Q: The target is an Actinomycetes DNA-binding protein: MSKSLSTGQLSERWERSPRWIAEQAKAGAIPGAWKLGHLWRFLEADIEAHELAQAVGSNIFELSDQAQRRRTA

The starting nanobody is: QVQLVESGGGSVQAGGSLRLSCAASGVTLSRYVMGWFRQAPGKQREFVAAITRSLGITYYADSVKGRFTITRDNAKNTMYLQMDSLKPEDTAVYYCNADRYGGLGGFEEYWGQGTQVTVSS

Modelled complex:
Amino acid sequence: MSKSLSTGQLSERWERSPRWIAEQAKAGAIPGAWKLGHLWRFLEADIEAHELAQAVGSNIFELSDQAQRRRTA
Amino acid sequence: QVQLVESGGGSVQAGGSLRLSCAASGVTLSRYVMGWFRQAPGKQREFVAAITRSLGITYYADSVKGRFTITRDNAKNTMYLQMDSLKPEDTAVYYCNADRYGGLGGFEEYWGQGTQVTVSS
Repeated sequence: MSKSLSTGQLSERWERSPRWIAEQAKAGAIPGAWKLGHLWRFLEADIEAHELAQAVGSNIFELSDQAQRRRTA
Repeated sequence: QVQLVESGGGSVQAGGSLRLSCAASGVTLSRYVMGWFRQAPGKQREFVAAITRSLGITYYADSVKGRFTITRDNAKNTMYLQMDSLKPEDTAVYYCNADRYGGLGGFEEYWGQGTQVTVSS
């Protein structure tokens, strides 16, 4: 699966501003992000794996801030 | 208002099968990571299975891999858990869950009220 999302598409998906998405991508907080020129792209499979990991982690355990931060690094 | 309603629970002998359903209203399930969780009396709630929003990528707890199958029918706004080769340790209340991640952990999460599954030896 090689489909990617734009900043605008991810902004709509997560109901966050495009600016916020770009800031998180620049900080390395969104897996599967890369730059095409000045534009961010996000692999849909990596976005879905990230969403899954967050949903599973938040619902199985009250994970420590350290464990959650390690997963997003 | 959002409502998730589980059904299909019951009693079965070890080795048997059950199919759970989670029907949703007030939300469109294709916008959520959907999951099944279970809780036996006196134990912590544990993850069973999940399915992603668009691609349908599934993930299972090790204890149920190969025996349980999660699916989603977007036209019926319903999620299912097919449970085969049931064991007494699968006895629990099963909850469906809808979770929409917004970049800082779950922003929007809903739970059903649960359905009892009892597996006797």

A: All structures and outcomes here are computed, with binding judged from modelled interfaces rather than measured.

Q: Numbering each chain sequentially, what does Arg100Tyr + Gly103Tyr + Leu104Tyr do in the nanobody's CDR3?

A: It ranks worse than the start, which remains the parent. Arg100 has a salt bridge to target Glu15, Gly103 grazes target Trp14 and Trp20, and Leu104 rests on target Arg16 and Trp20. With the tyrosines, no reliable complex emerges. Lost charge pairing or crowding could be responsible.

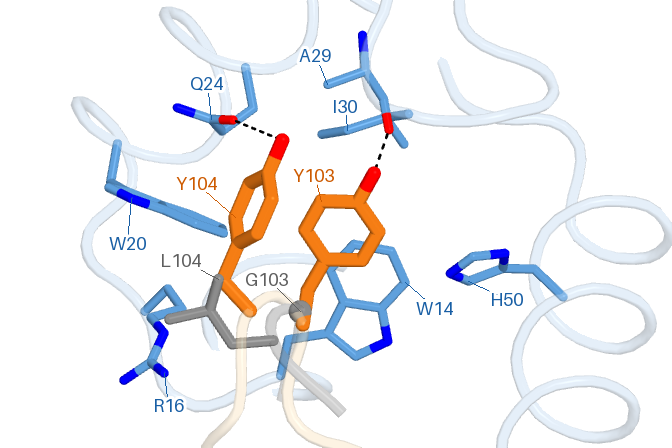
Gly103Tyr and Leu104Tyr near target Trp14, Arg16 and Trp20, with old side chains gray, new ones orange and target residues blue. Dashes in these pictures mark polar contacts in a single prediction; the text goes by what most predictions agree on, which may be fewer bonds.

Q: What about Tyr101Leu + Phe107Leu, also in CDR3?

A: Computed binding holds level, and the parent stays. Tyr101 lies against target Trp14, His50, Glu51 and Gln54 and hydrogen-bonds to His50. Leucine gives up Trp14 and His50 but reaches Ala55, while binder position 107 shifts from target Arg16 to Glu15. Neither ring appears essential.

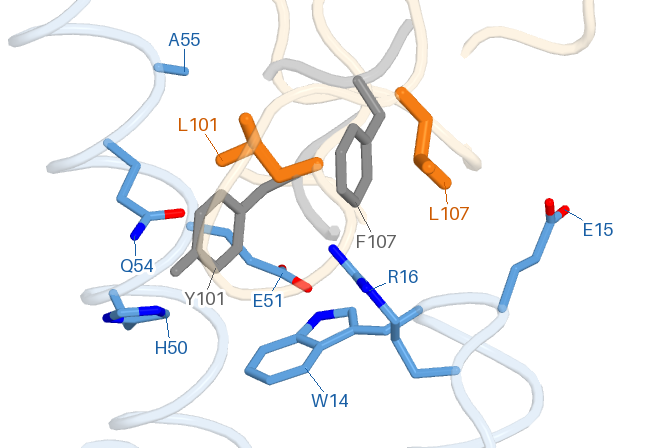
Tyr101Leu and Phe107Leu with target Trp14, Glu15, Arg16, His50 and Gln54.

Q: And Leu55Arg in CDR2?

A: Predicted affinity is lower, so the swap is dropped. Leu55 nestles against target Glu44, Ala45 and Glu48, and its backbone hydrogen-bonds to Glu48. Arginine might seem suited to these acidic neighbours, but its placement is uncertain. The spot probably values leucine's nonpolar fit over a complementary charge.

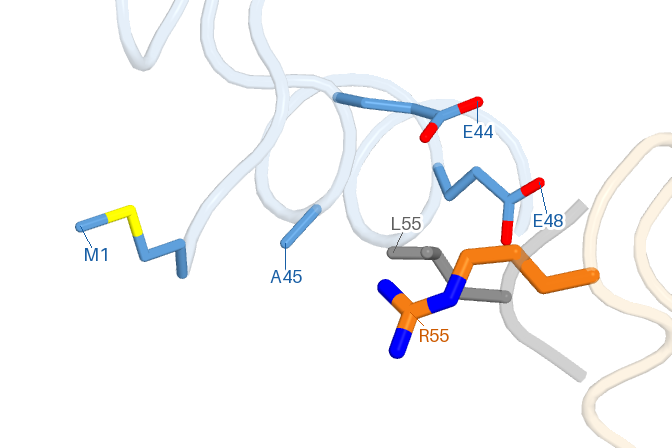
Leu55Arg beside target Glu44, Ala45 and Glu48.

Q: How does Asp99His + Gly102Tyr in CDR3 fare?

A: It ranks far better and becomes the parent. His99 keeps aspartate's contact with target Ala55 and adds Gln54. Tyr102 retains glycine's backbone hydrogen bond to target Arg16 and lays its ring against Trp14 and Glu15. New hydrogen bonds also link binder Arg100 to the backbone of target Arg13, and the binder's Gly103 backbone to target Arg16. Fuller packing and a better-seated loop plausibly explain the gain, though neither swap can be credited alone.

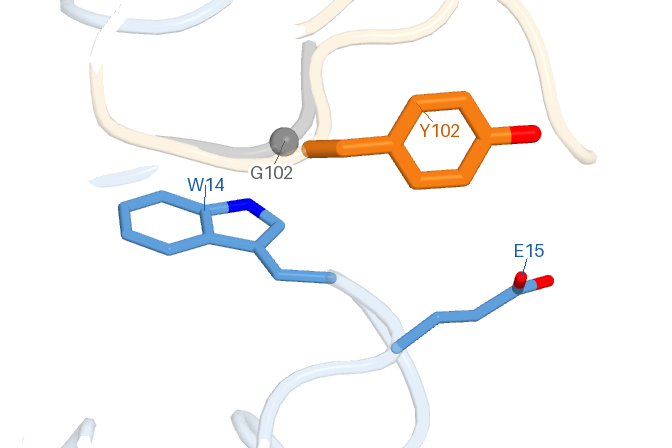
Gly102Tyr with target Trp14 and Glu15.

Q: What happens with Leu55Lys + Tyr59Asp in CDR2, plus Gly103Tyr?

A: Computed binding goes down sharply, and the parent is unchanged. The swaps put charges where Leu55 meets target Glu44, Ala45 and Glu48 and where Tyr59 covers target Leu52. They also add bulk where Gly103 bonds to target Arg16. No dependable pose results, and any of these changes could be the cause.

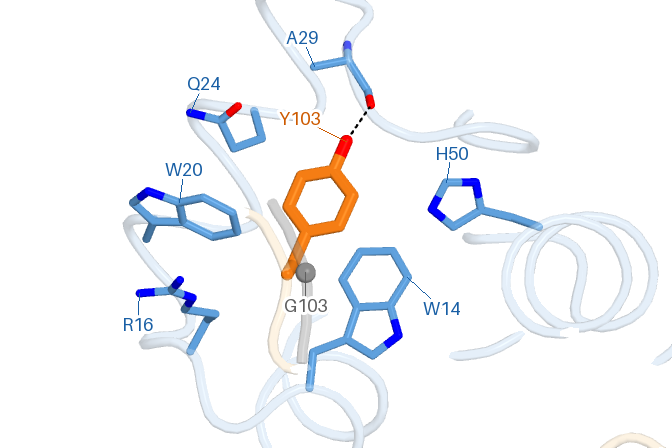
Gly103Tyr among target Trp14, Arg16 and Trp20.

Q: And Gly56Arg in CDR2 with Tyr101Trp + Gly103Ile?

A: It scores far below the parent and is discarded. Gly56 only brushes target Glu48, Tyr101 fits against target Trp14, His50, Glu51 and Gln54, and Gly103 holds target Arg16 through its backbone. Every replacement is larger, so crowding is plausible, but the modelled complex is too uncertain to show it.

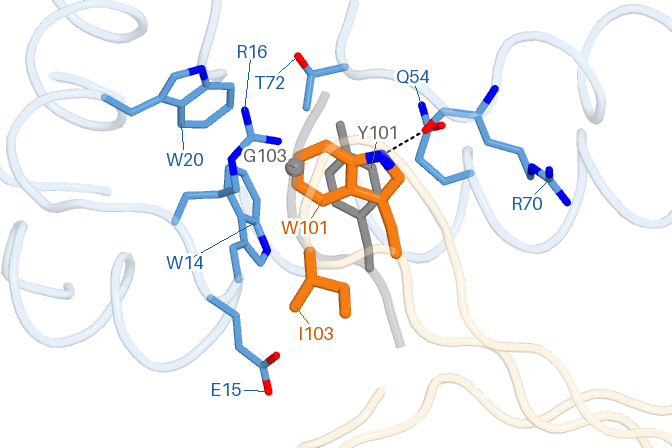
Tyr101Trp and Gly103Ile near target Trp14, Arg16, Trp20 and Gln54.

Q: What does Gly106Asp do in CDR3?

A: Predicted affinity is higher, and the swap is carried forward. Gly106 has no consistent contact, whereas aspartate forms a salt bridge with target Arg16. That arginine is already held by the binder's backbone at 102 and 103, and pairing its charge likely supplies the gain.

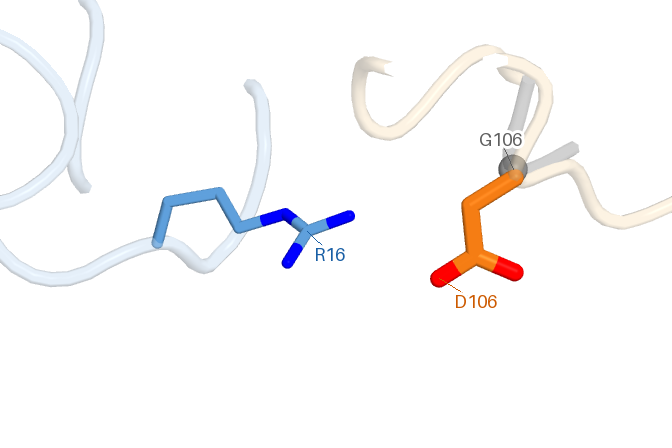
Gly106Asp with target Arg16.

Q: How about Ser54Thr in CDR2?

A: It ranks about the same and is not kept. Both residues hydrogen-bond to target Glu48 through backbone and side chain. Threonine preserves the hydroxyl and adds a contact with target Glu44, which seems to bring little.

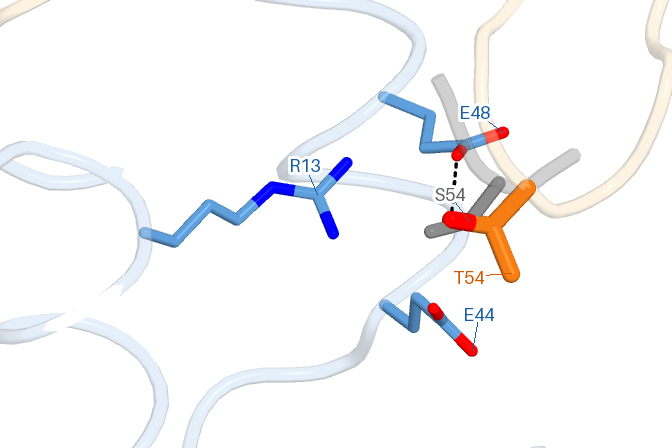
Ser54Thr with target Arg13, Glu44 and Glu48.

Q: What comes of Thr52Trp in CDR2 plus Gly103Glu?

A: It ranks far worse, leaving the parent in place. Thr52 hydrogen-bonds to target Glu48 and sits against Glu48 and Leu52, while Gly103 bonds to target Arg16. The variant has no trustworthy pose. Tryptophan removes a hydroxyl and may not fit, and glutamate may disturb the loop.

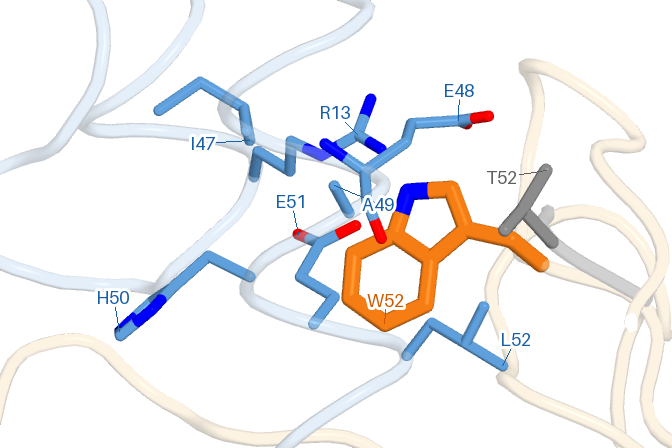
Thr52Trp, laid onto the parent's pose, near target Glu48, Glu51 and Leu52.

Q: And Thr52Lys alone?

A: Computed binding goes down steeply, so threonine stays. Lysine could in principle pair with target Glu48, yet no convincing complex replaces threonine's hydrogen bond and its fit against target Leu52. Together with the tryptophan design, this suggests the site needs a short polar side chain.

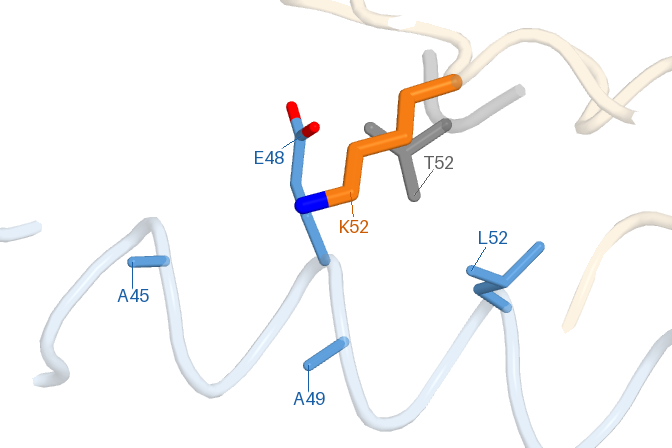
Thr52Lys near target Glu48 and Leu52.

Q: What about Ser54Thr + Ile57Leu, both in CDR2?

A: It scores level with the parent and is set aside. Thr54 keeps the bonds to target Glu48, touches Glu44 and gains a hydrogen bond to Arg13. Ile57 skims target Ala45 and Glu48, Leu57 only Glu48, and binder Thr52 loses contact with target Leu52. These small shifts may cancel.

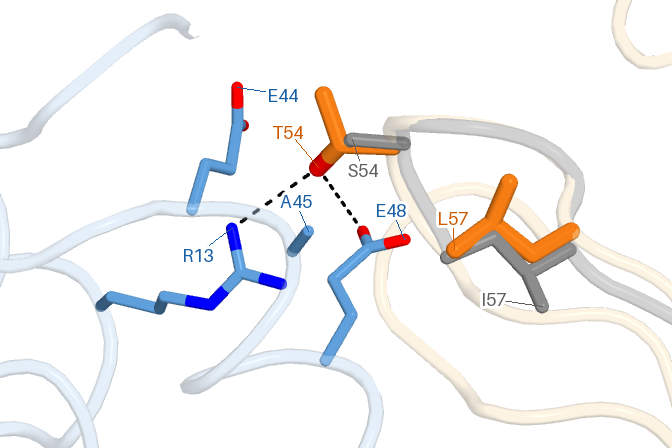
Ser54Thr and Ile57Leu with target Arg13, Glu44, Ala45 and Glu48.

Q: How does Gly103Phe + Leu104Phe do?

A: Predicted affinity is lower, and the parent stands. Phe103 settles against target Trp14, Trp20 and Gln24 but loses the backbone bond to Arg16. Phe104 gives up leucine's contact with target Trp20 and finds no lasting substitute. The new aromatic packing apparently cannot repay those losses.

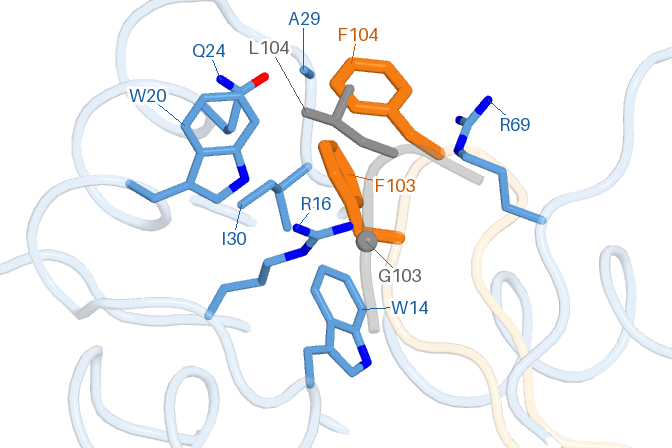
Gly103Phe and Leu104Phe near target Trp14, Arg16, Trp20 and Gln24.

Q: And Leu55Asn + Tyr102Phe + Phe107Tyr?

A: It ranks worse and is not adopted. Phe102 reproduces tyrosine's contacts with target Trp14, Glu15 and Arg16. However, Asn55 loses leucine's hold on target Glu44, Ala45 and Glu48, Tyr107 leaves target Ser58, and binder Glu109 drops its hydrogen bond to target Asn59. Those losses are likelier causes than the missing hydroxyl at 102.

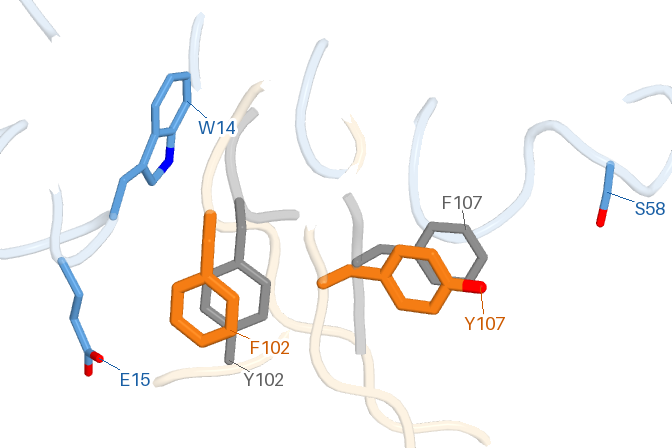
Tyr102Phe and Phe107Tyr with target Trp14, Glu15 and Ser58.

Q: What does Ile57Leu do by itself?

A: Computed binding is essentially unchanged, as is the parent. Leucine still grazes target Glu48 but no longer Ala45. Binder Ser54 trades its side-chain bond to target Glu48 for one to Arg13, and binder Thr52 slips off target Leu52. Position 57 looks peripheral.

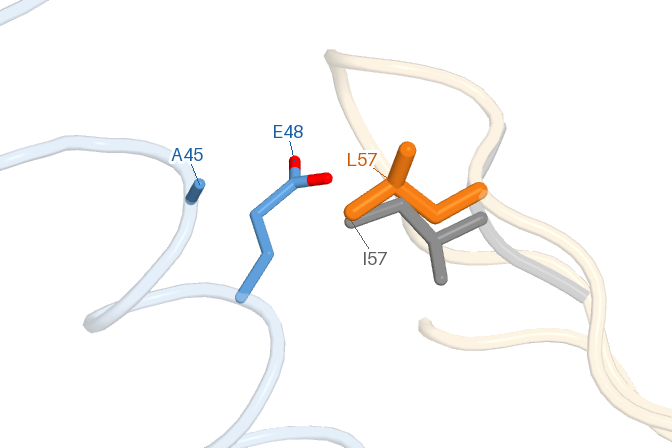
Ile57Leu beside target Ala45 and Glu48.

Q: What about Ile57Leu + Tyr59His + Leu104Gly?

A: It scores above the parent and replaces it. Leu57 skims target Ala45 and Glu48 as isoleucine does, and His59 takes over tyrosine's place on target Leu52. Gly104 exchanges leucine's packing on target Trp20 for glancing contacts with Arg16, Trp20 and Arg71. The contacts do not explain the gain, though glycine might let CDR3 settle more easily.

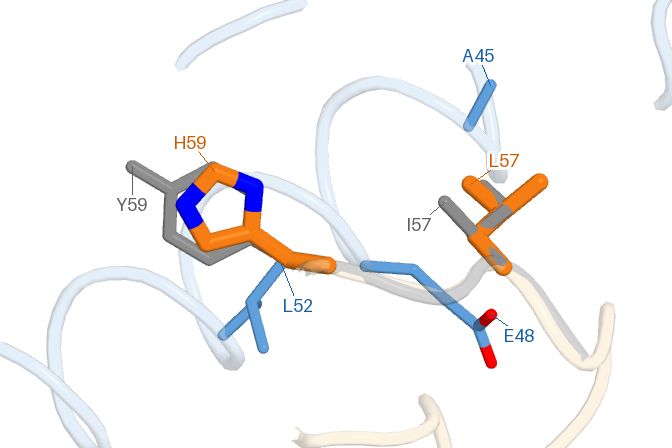
Tyr59His and Ile57Leu with target Ala45, Glu48 and Leu52, the old binder laid onto the new pose.

Q: And His59Tyr with Glu108Thr in CDR3?

A: Predicted affinity is about the same, so the parent is retained. Either ring at 59 rests on target Leu52, and neither residue at 108 engages the target steadily. Since Ile57Leu is also neutral alone, this points tentatively to Leu104Gly as the source of the preceding gain.

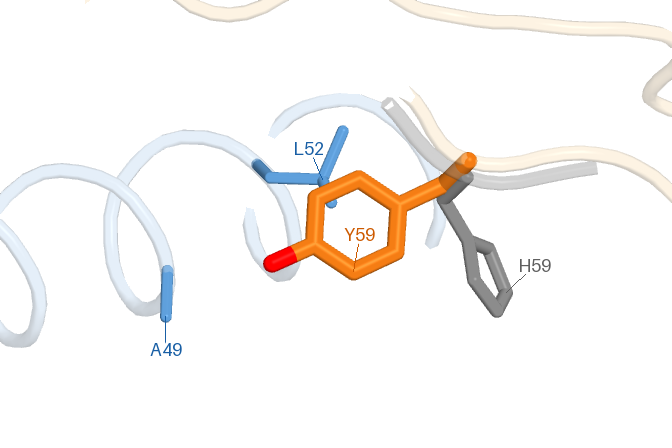
His59Tyr with target Ala49 and Leu52.

Q: Which design is best overall?

A: The one carrying Ile57Leu + Tyr59His + Asp99His + Gly102Tyr + Leu104Gly + Gly106Asp. It ranks far better than the start and has a confidently predicted interface, in which Asp106 pairs with both Arg16 and Arg71 of the target.

Its sequence is: QVQLVESGGGSVQAGGSLRLSCAASGVTLSRYVMGWFRQAPGKQREFVAAITRSLGLTHYADSVKGRFTITRDNAKNTMYLQMDSLKPEDTAVYYCNAHRYYGGGDFEEYWGQGTQVTVSS

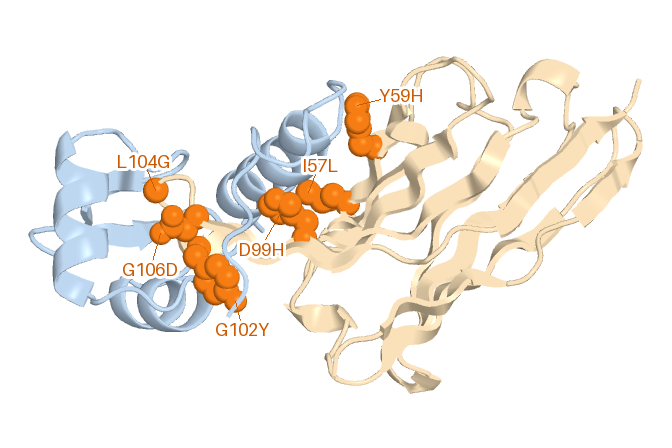
The whole final complex, with the target pale blue, the binder pale orange and side chains that differ from the start as orange spheres.

Q: What does this target want from a binder?

A: In CDR2, the predictions favor short hydroxyl side chains at 52 and 54 to bond with target Glu48, leucine at 55 against target Glu44 and Ala45, and a ring at 59 over target Leu52. Binder Val33 and framework Phe47 add nonpolar contact along the same helix.

In CDR3, they favor His99 against target Gln54 and Ala55 together with an aromatic ring at 102 on target Trp14 and Glu15. Arg100 pairs with target Glu15, and 101 supplies packing, where leucine also appears tolerated. Target Arg16 is best met by backbone bonds from 102 and 103 plus aspartate at 106. Glycine suits 103 and possibly 104.

The predictions argue against long positive side chains at 52 or 55, despite the nearby target glutamates, and against bulk at 52. Every design replacing Gly103 also ranks worse, although that swap never appears alone.